The target is the DUF7738 domain-containing protein from Leptospira, possibly just one domain of it.

Target sequence: MKSILLSLCIFLLGANLFGKDVAKNKIQFLVEENFISLNDEPLQATLSEEYYVKVLGQYNLKENRPDGLYYTWDQLGIKVKEDPASKQINQISIYLTAGGTSTTKSPFKGKLTIMGKSLSSSASPSAWKNELICQQIFCAFKMDNQTVVTNLTSDQKKFQYVQITLP

Starting minibinder: MSVAEYKKFLKELKKKFNPKDKEDLEILDAIFEANVSNAKSDEEEKEFVEAYLEFNPDFKGSSAKKYLKQ

A model of the two together, with the target as the first chain:
Amino acid sequence: MKSILLSLCIFLLGANLFGKDVAKNKIQFLVEENFISLNDEPLQATLSEEYYVKVLGQYNLKENRPDGLYYTWDQLGIKVKEDPASKQINQISIYLTAGGTSTTKSPFKGKLTIMGKSLSSSASPSAWKNELICQQIFCAFKMDNQTVVTNLTSDQKKFQYVQITLP
Amino acid sequence: MSVAEYKKFLKELKKKFNPKDKEDLEILDAIFEANVSNAKSDEEEKEFVEAYLEFNPDFKGSSAKKYLKQ
């Protein structure tokens, strides 16, 4: 209720042409126990890729993969998955380490806040030890009402990505 | 790198897995979905799916549909 105010800045950035219409550092994800938002707008698994295009600008890659449709914003470090049956987005991946054929070209440079702590591309997994349950590189955030997972890099010194399953 | 680590993860989990805990399955499904989402090729995706189906044969999520032959 109160957390859904103050949505706006993306619509002021103008026309979406190709790739760089949205300022990378103005994208904000907030993940709380009972609430997930993008730029102060609630996220639910009822939103389509059209919503994400309006907020993030045009994706630069659309992939029809065996498990669904994926939309990638390489310069923002964001990938979303569309459920094939509902045509609605049910997964968001936020990439904190860039590179490789299956990841974004740039890491996410906006603000990601999980349970009141800022999580950036420079974050150390050791500083998040109390918020994570990990087995090797596969981790879940300790949240009762959200499903948020992360893979670490193989040396376990960085977060590779954070993935949110929308309810 | 990623598939081998995931198979090792699943092998370790088999010693502790409690099939009655729905919250654990939801998290395991999410970890699986994240690996599929980040797979580097169709072959790597298939390897993740086959590994998870061996661990959780009752998984019915859409991400495994192509690899369920029946």

All structures and binding outcomes here are computed predictions, and none has been measured.

## Variant 1

Binder Tyr6 rests on target Phe138, Tyr67 rests on target Pro66, and Glu12 grazes target Gln135 and Gln136. True or false: would Tyr6Trp/Glu12Gln/Tyr67Glu boost affinity?

False; predicted affinity falls, so the starting design remains the template, the best design so far. Trp6 and Glu67 keep their partners, and Gln12 hydrogen-bonds to Gln136. Glu67 may be unwelcome because it replaces a ring with a negative charge near target Asp67.

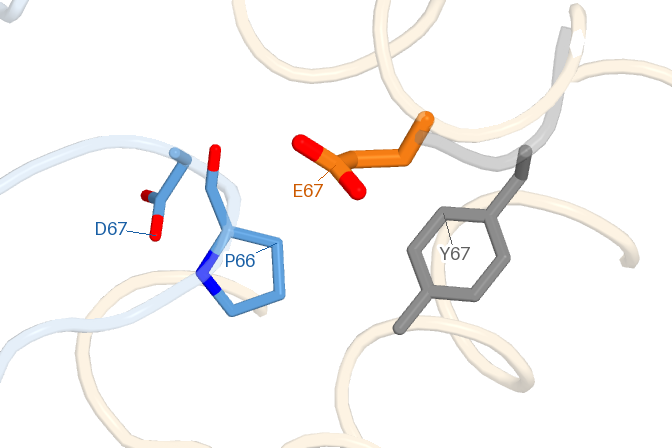
Tyr67Glu beside target Pro66 and Asp67, with the old side chain gray, the new one orange and target residues blue. These views use one predicted model apiece and draw its polar contacts as dashes; some don't hold up in repeat predictions, and the text doesn't count them.

## Variant 2

Binder Glu26 brushes target Thr147. Glu45 forms a salt bridge with target Arg65 but lies near Asp67, and both it and binder Tyr67 touch Pro66. Is Glu26Lys/Glu45Ala/Tyr67Trp positive, negative or null for affinity?

Strongly positive in the prediction, making this the new template. Trp67 spreads across target Arg65, Pro66 and Asp67, hydrogen-bonding to the last. Ala45 gives up the salt bridge but removes a like-charge pairing, while Lys26 stays peripheral. Broader packing and reduced repulsion could both contribute.

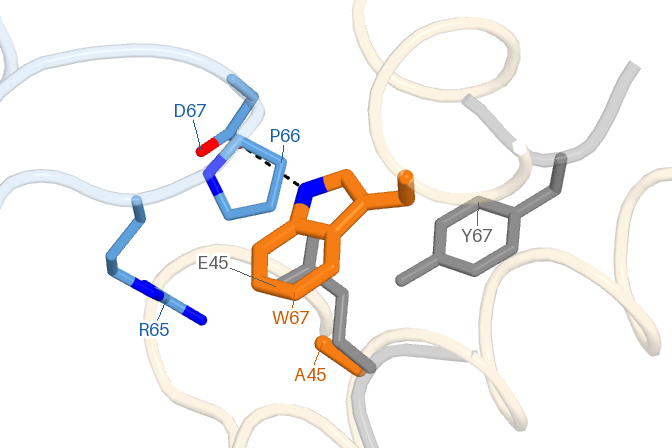
Tyr67Trp and Glu45Ala by target Arg65, Pro66 and Asp67, with the old binder overlaid on the new pose.

## Variant 3

Binder Lys8 touches target Gln136, Phe9 lies against Gln135 and Phe138, and Lys66 meets Pro66. How would Lys8Tyr/Phe9Arg/Lys66Asn change engagement?

It weakens modelled engagement. Tyr8 finds no lasting partner, and Asn66 moves to target Asp67. Arg9 hydrogen-bonds to Gln136 and the Ser154 backbone, but a charged side chain may cover Phe138 less well than a nonpolar one.

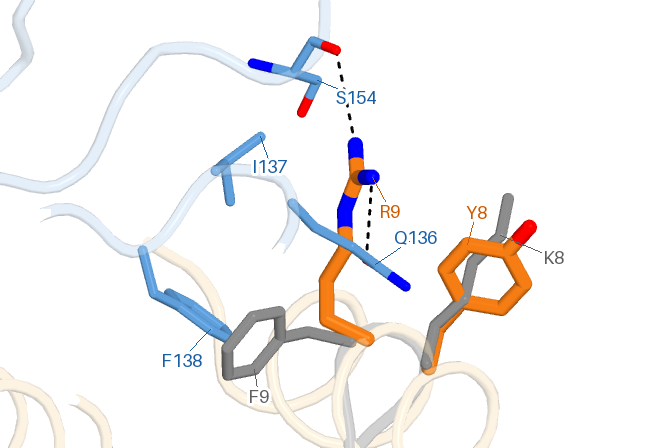
Phe9Arg and Lys8Tyr near target Gln136, Ile137, Phe138 and Ser154, with the old binder overlaid on the new pose.

## Variant 4

Binder Ser37 hydrogen-bonds to target Tyr70 and Gln91, and through its backbone to Arg65. Trp67 covers target Arg65 through Asp67, and Gln70 touches Pro66. True or false: would Ser37Pro/Trp67Phe/Gln70Glu raise affinity?

False; predicted affinity drops sharply, and no reliable binding arrangement emerges. Pro37 is the main suspect, since proline lacks serine's hydroxyl and distorts helices.

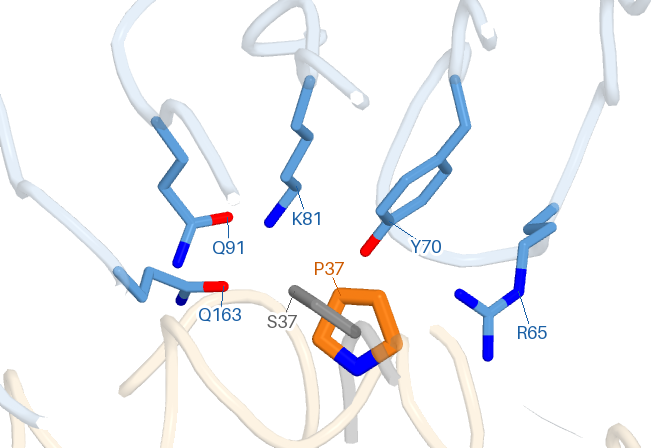
Ser37Pro, laid onto the template's pose, near target Arg65, Tyr70 and Gln91.

## Variant 5

Binder Tyr6 contacts target Phe138, Val36's backbone bonds to Arg65, and Lys40 skims Thr101 and Ser102. Would you rate Tyr6Asp/Val36Ile/Lys40Asn positive, negative or null?

Null, the prediction suggests, so the template stays. Ile36 keeps the backbone bond and Asn40 settles on Thr101. Asp6 leaves Phe138, but binder Leu13 reaches it, perhaps compensating.

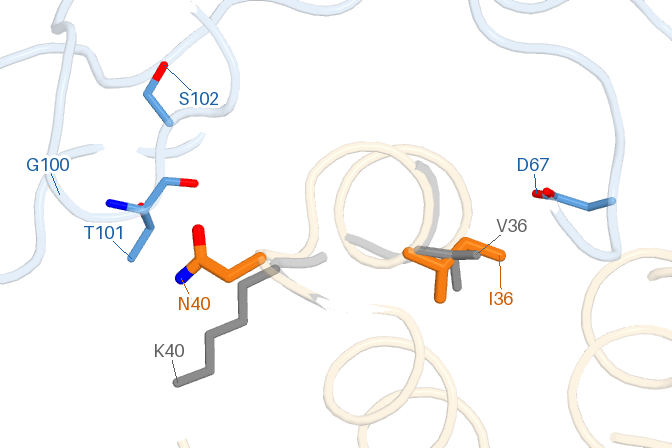
Lys40Asn and Val36Ile with target Asp67, Thr101 and Ser102.

## Variant 6

Binder Phe9 sits on target Gln135 and Phe138, Glu33 lies near the like-charged Asp67, and Trp67 spans Arg65 through Asp67. What would Phe9Met/Glu33Phe/Trp67Tyr do to engagement?

Computed engagement stays about level. Met9 keeps the same partners, and Phe33 hardly reaches the target. Tyr67 loses Arg65 but retains Pro66 and the hydrogen bond to Asp67, so the smaller ring seems sufficient.

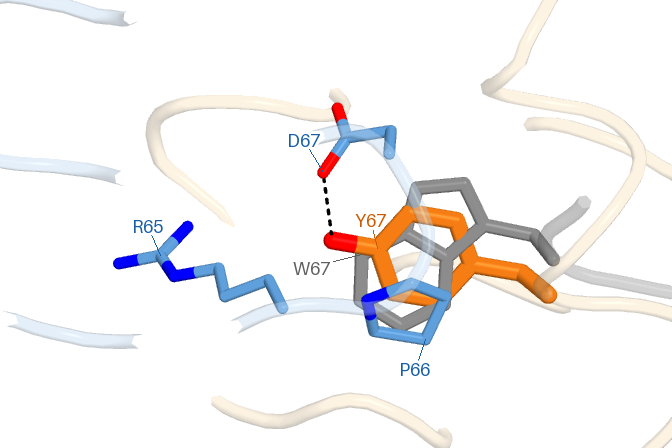
Trp67Tyr against target Arg65, Pro66 and Asp67.

## Variant 7

Binder Lys16 hydrogen-bonds to target Gln135, and Ser63 grazes Asp67. True or false: would Lys16Asp/Ser63Glu improve affinity?

False; predicted affinity is essentially unchanged. Asp16 makes no lasting contact. Glu63 reaches target Asp67 and Pro84, but repulsion from nearby Asp83 may offset that packing.

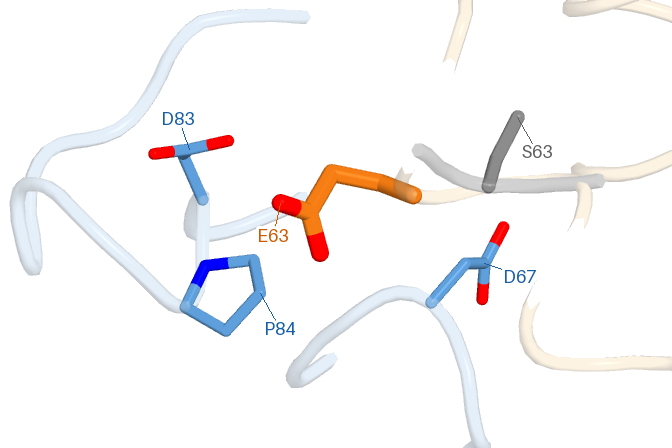
Ser63Glu among target Asp67, Asp83 and Pro84.

## Variant 8

Binder Asn38 hydrogen-bonds to target Tyr95, Gln163 and Ser102 and leans on Tyr161. Ala30 lightly touches target Thr147 and Val149, as Ala39 does Arg65 and Ser102. Is Ala30Met/Asn38Gln/Ala39Gly positive, negative or null?

Heavily negative in the prediction, with no dependable pose. Longer side chains at 30 and 38 may spoil a close fit, and glycine may loosen the loop, but their effects cannot be separated.

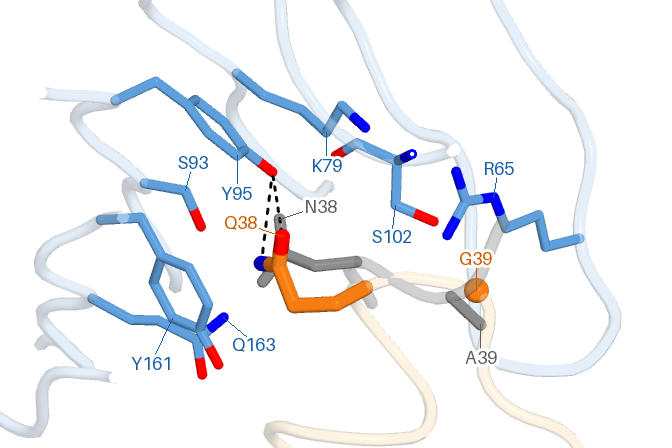
Asn38Gln and Ala39Gly near target Tyr95, Ser102, Tyr161 and Gln163.

## Variant 9

Binder Ala34 nestles against target Tyr161 and Gln163, while Trp67 packs along Arg65 through Asp67 and hydrogen-bonds to Asp67. How would Ala34Leu/Trp67Phe affect engagement?

Modelled engagement hardly changes. Leu34 extends to target Val149, Thr150 and Asn151, so there is apparently room. Phe67 keeps the packing without the hydrogen bond, suggesting that the ring matters more.

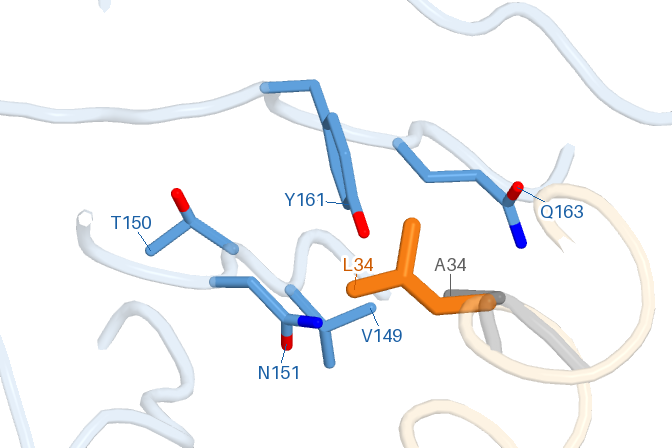
Ala34Leu with target Val149, Thr150, Asn151, Tyr161 and Gln163.

## Variant 10

Binder Met1 touches target Ile137 and Phe138, Ile31 touches Phe138 and Val149, and Lys66 touches Pro66. True or false: would Met1Phe/Ile31Val/Lys66Ser increase affinity?

False; predicted affinity holds steady. Phe1 relocates to target Thr101, Asn151 and Tyr161, the shorter Val31 keeps only Phe138, and Ser66 adds Asp67. Gains and losses may balance.

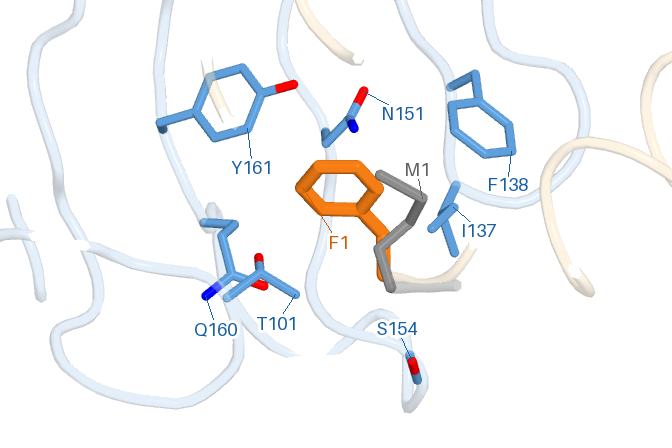
Met1Phe with target Thr101, Ile137, Phe138, Asn151 and Tyr161.

## Variant 11

Binder Phe9 contacts target Gln135 and Phe138, Ala30 skims Thr147 and Val149, and Lys66 rests on Pro66. Would Phe9Tyr/Ala30Glu/Lys66Pro be positive, negative or null?

Negative, by prediction. Tyr9 adds a hydrogen bond to Gln135 and Glu30 meets Thr147, but binder Ile31 loses Val149 and Trp67 loses its bond to target Asp67. A charge near Val149, or proline in the binder's fourth helix, could be responsible.

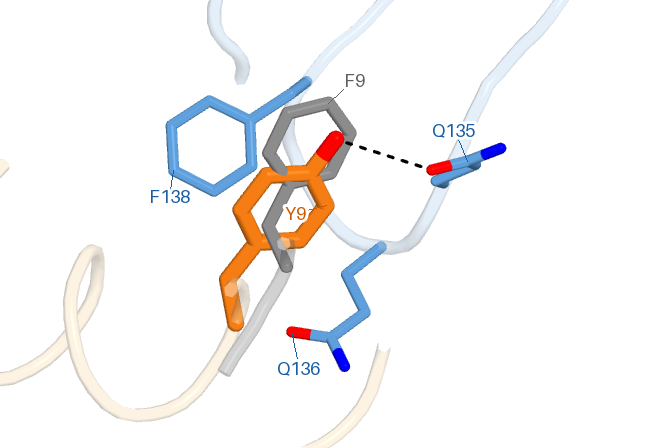
Phe9Tyr beside target Gln135, Gln136 and Phe138.

## Variant 12

Binder Ala30 brushes target Thr147 and Val149, Asn35 hydrogen-bonds to Asn151, and Asn38 bonds to Tyr95, Gln163 and Ser102. How would Ala30Gly/Asn35Tyr/Asn38Gln alter engagement?

Predicted engagement weakens. Tyr35 packs against target Phe138, Val149 and Asn151, and Gln38 trades Ser102 for Ser93. However, the binder shifts and its Ile27 and Ile31 lose Ala140 and Phe138. The larger side chains may displace the helix, which glycine could also destabilize.

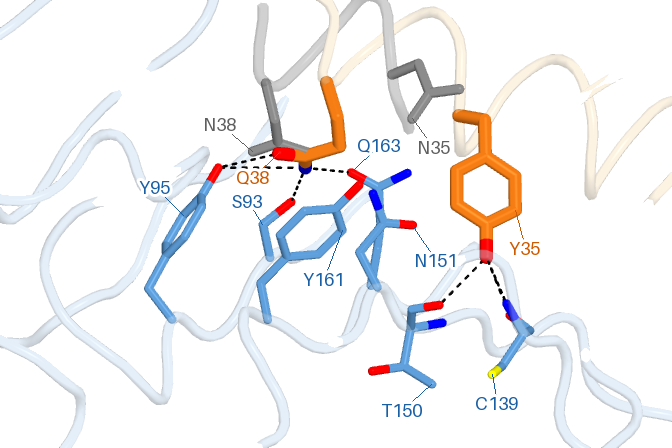
Asn38Gln and Asn35Tyr with target Ser93, Tyr95, Asn151, Tyr161 and Gln163.

## Variant 13

Binder Glu5 hydrogen-bonds to target Ser154, and Ser63 lightly touches Asp67. True or false: would Glu5Tyr/Ser63Gly boost affinity?

False; computed affinity stays level. Gly63 remains marginal. Tyr5 lies on target Ile137 and Phe138 while binder Met1 leaves Phe138, so one contact may simply replace another.

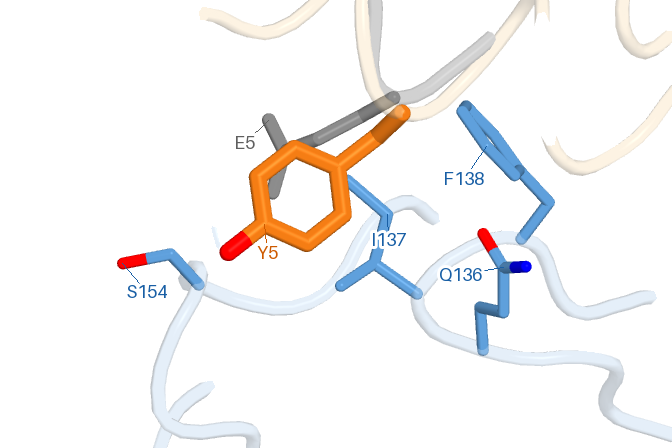
Glu5Tyr near target Ile137, Phe138 and Ser154.

## Variant 14

Binder Glu23 and Asp58 have no lasting target partners, while Trp67 covers target Arg65 through Asp67. Is Glu23Lys/Asp58Glu/Trp67Tyr positive, negative or null?

Positive in the prediction, and this becomes the template. Lys23 forms a salt bridge with target Asp144, Glu58 stays uninvolved, and Tyr67 holds Pro66 and Asp67. Since Trp67Tyr was part of a neutral variant earlier, the new charge pair is the likeliest explanation, though it is not tested alone.

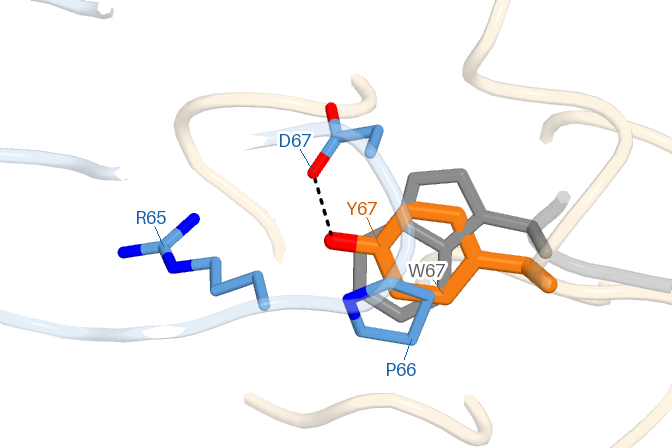
Trp67Tyr alongside target Arg65, Pro66 and Asp67.

## Variant 15

Binder Ala34 sits against target Tyr161 and Gln163, and Val36 grazes Arg65 and Asp67. What would Ala34Asn/Val36Leu do to engagement?

It loosens modelled engagement. Asn34 hydrogen-bonds to target Asn151 and Tyr161, and Leu36 meets Asp67, but the pose moves, separating binder Tyr6 from Phe138 and Ile31 from Val149. Leucine was tolerated at 34, so polarity there, or the change at 36, seems a likelier problem than size at 34.

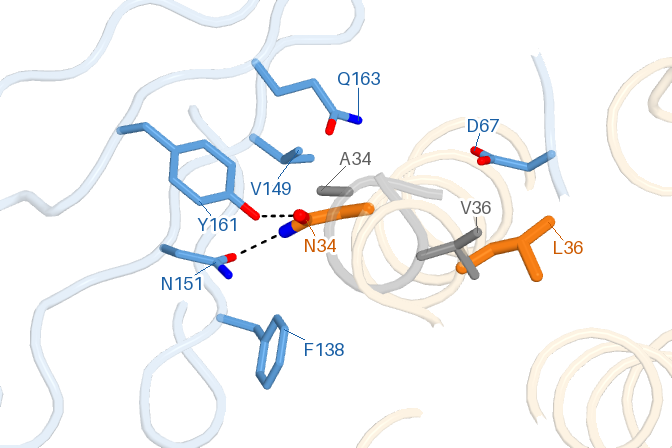
Ala34Asn and Val36Leu with target Asp67, Asn151, Tyr161 and Gln163.

## Variant 16

Binder Lys8 and Lys16 only skim target Gln136 and Gln135, respectively. True or false: would Lys8Glu/Lys16Asp raise affinity?

True; predicted affinity rises, and both mutations join the template. Glu8 stays peripheral, Asp16 touches target Ile133, and the backbones of binder Phe9, Glu12 and Lys14 now hydrogen-bond to Gln135. The loop may sit better, although Lys16Asp brought no gain alongside Ser63Glu, so context seems to matter.

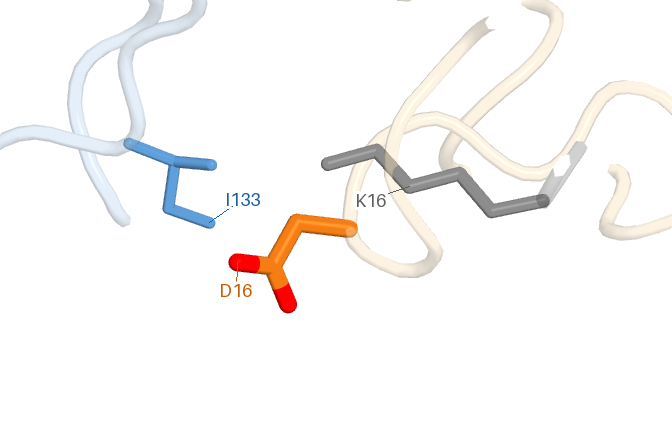
Lys16Asp beside target Ile133, with the old binder overlaid on the new pose.

## Variant 17

Binder Leu13 brushes target Gln135, while Phe17 lies along Ile133, Cys134 and Gln135. Would you rate Leu13Tyr/Phe17Tyr positive, negative or null?

Negative, according to the prediction. Tyr13 reaches Gln135, but Tyr17 loses its hold, and binder Lys14 and Asp16 disengage too. Either tyrosine could be upsetting the loop's fit.

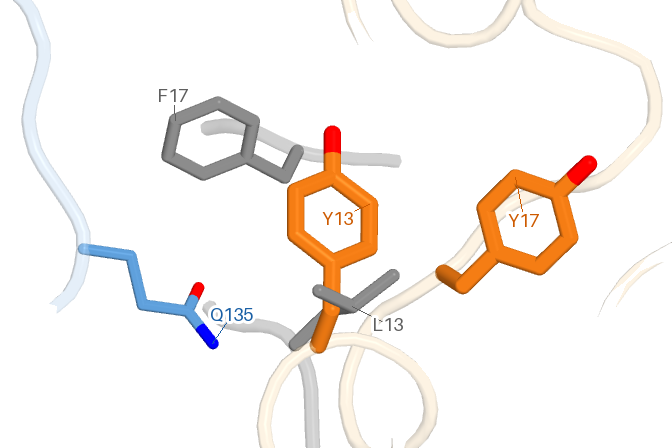
Phe17Tyr and Leu13Tyr near target Gln135, with the old binder overlaid on the new pose.

## Variant 18

Binder Leu13 grazes target Gln135, Ala30 rests on Val149, and Ala64 skims Asp67. How would Leu13Tyr/Ala30Ile/Ala64Arg change engagement?

Predicted engagement weakens greatly, even though Arg64 forms a salt bridge with target Asp67 and a hydrogen bond with Tyr70. Ile30 keeps Val149 and Tyr13 meets Gln135, but binder Phe9 and Glu12 lose their backbone bonds to Gln135. Tyr13 may again disturb the loop, though the contacts do not explain so large a drop.

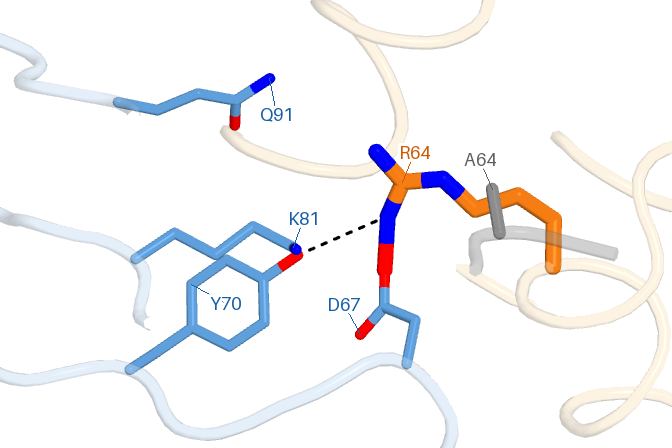
Ala64Arg with target Asp67, Tyr70, Lys81 and Gln91.

## What the target asks of a binder

Variant 16 is the best design, with a confidently modelled interface and far better predicted binding than the start. It carries Lys8Glu/Lys16Asp/Glu23Lys/Glu26Lys/Glu45Ala/Asp58Glu, with position 67 back at tyrosine.

Final sequence: MSVAEYKEFLKELKKDFNPKDKKDLKILDAIFEANVSNAKSDEEAKEFVEAYLEFNPEFKGSSAKKYLKQ

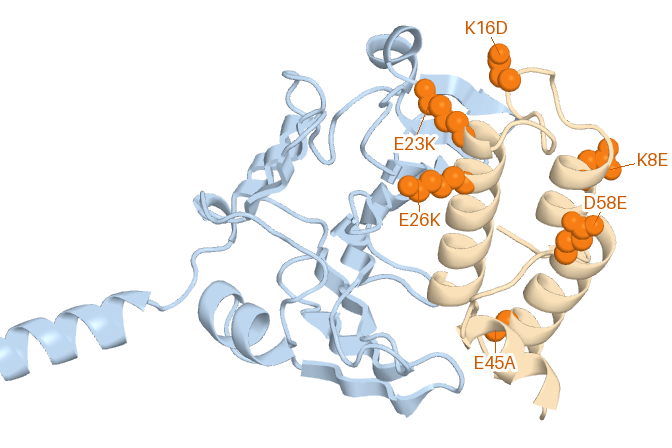
The final complex, with the target pale blue, the binder pale orange and side chains that differ from the start as orange spheres.

The predictions favor a closely fitting second helix. Binder Asn35, Ser37 and Asn38 supply short polar side chains for target Asn151, Tyr70, Gln91 and Tyr95. Ile31 covers target Phe138 and Val149, position 34 suits alanine or leucine, and position 30 is safest as alanine, since every variant replacing it fares worse.

Around that helix, they favor a nonpolar residue at binder position 9 against target Phe138, Phe17 along Ile133 through Gln135, and a loop whose backbone can bond to Gln135. An aromatic ring at binder position 67 suits target Pro66, and lysine at 23 complements target Asp144.

They lean against acidic residues at binder positions 45 and 67 near target Asp67, proline at 37 or 66, glutamine at 38 and tyrosine at 13, although each is judged only in combination with other mutations. Above all, they favor preserving the existing fit, because new hydrogen bonds and salt bridges repeatedly fail to pay off when established contacts are lost.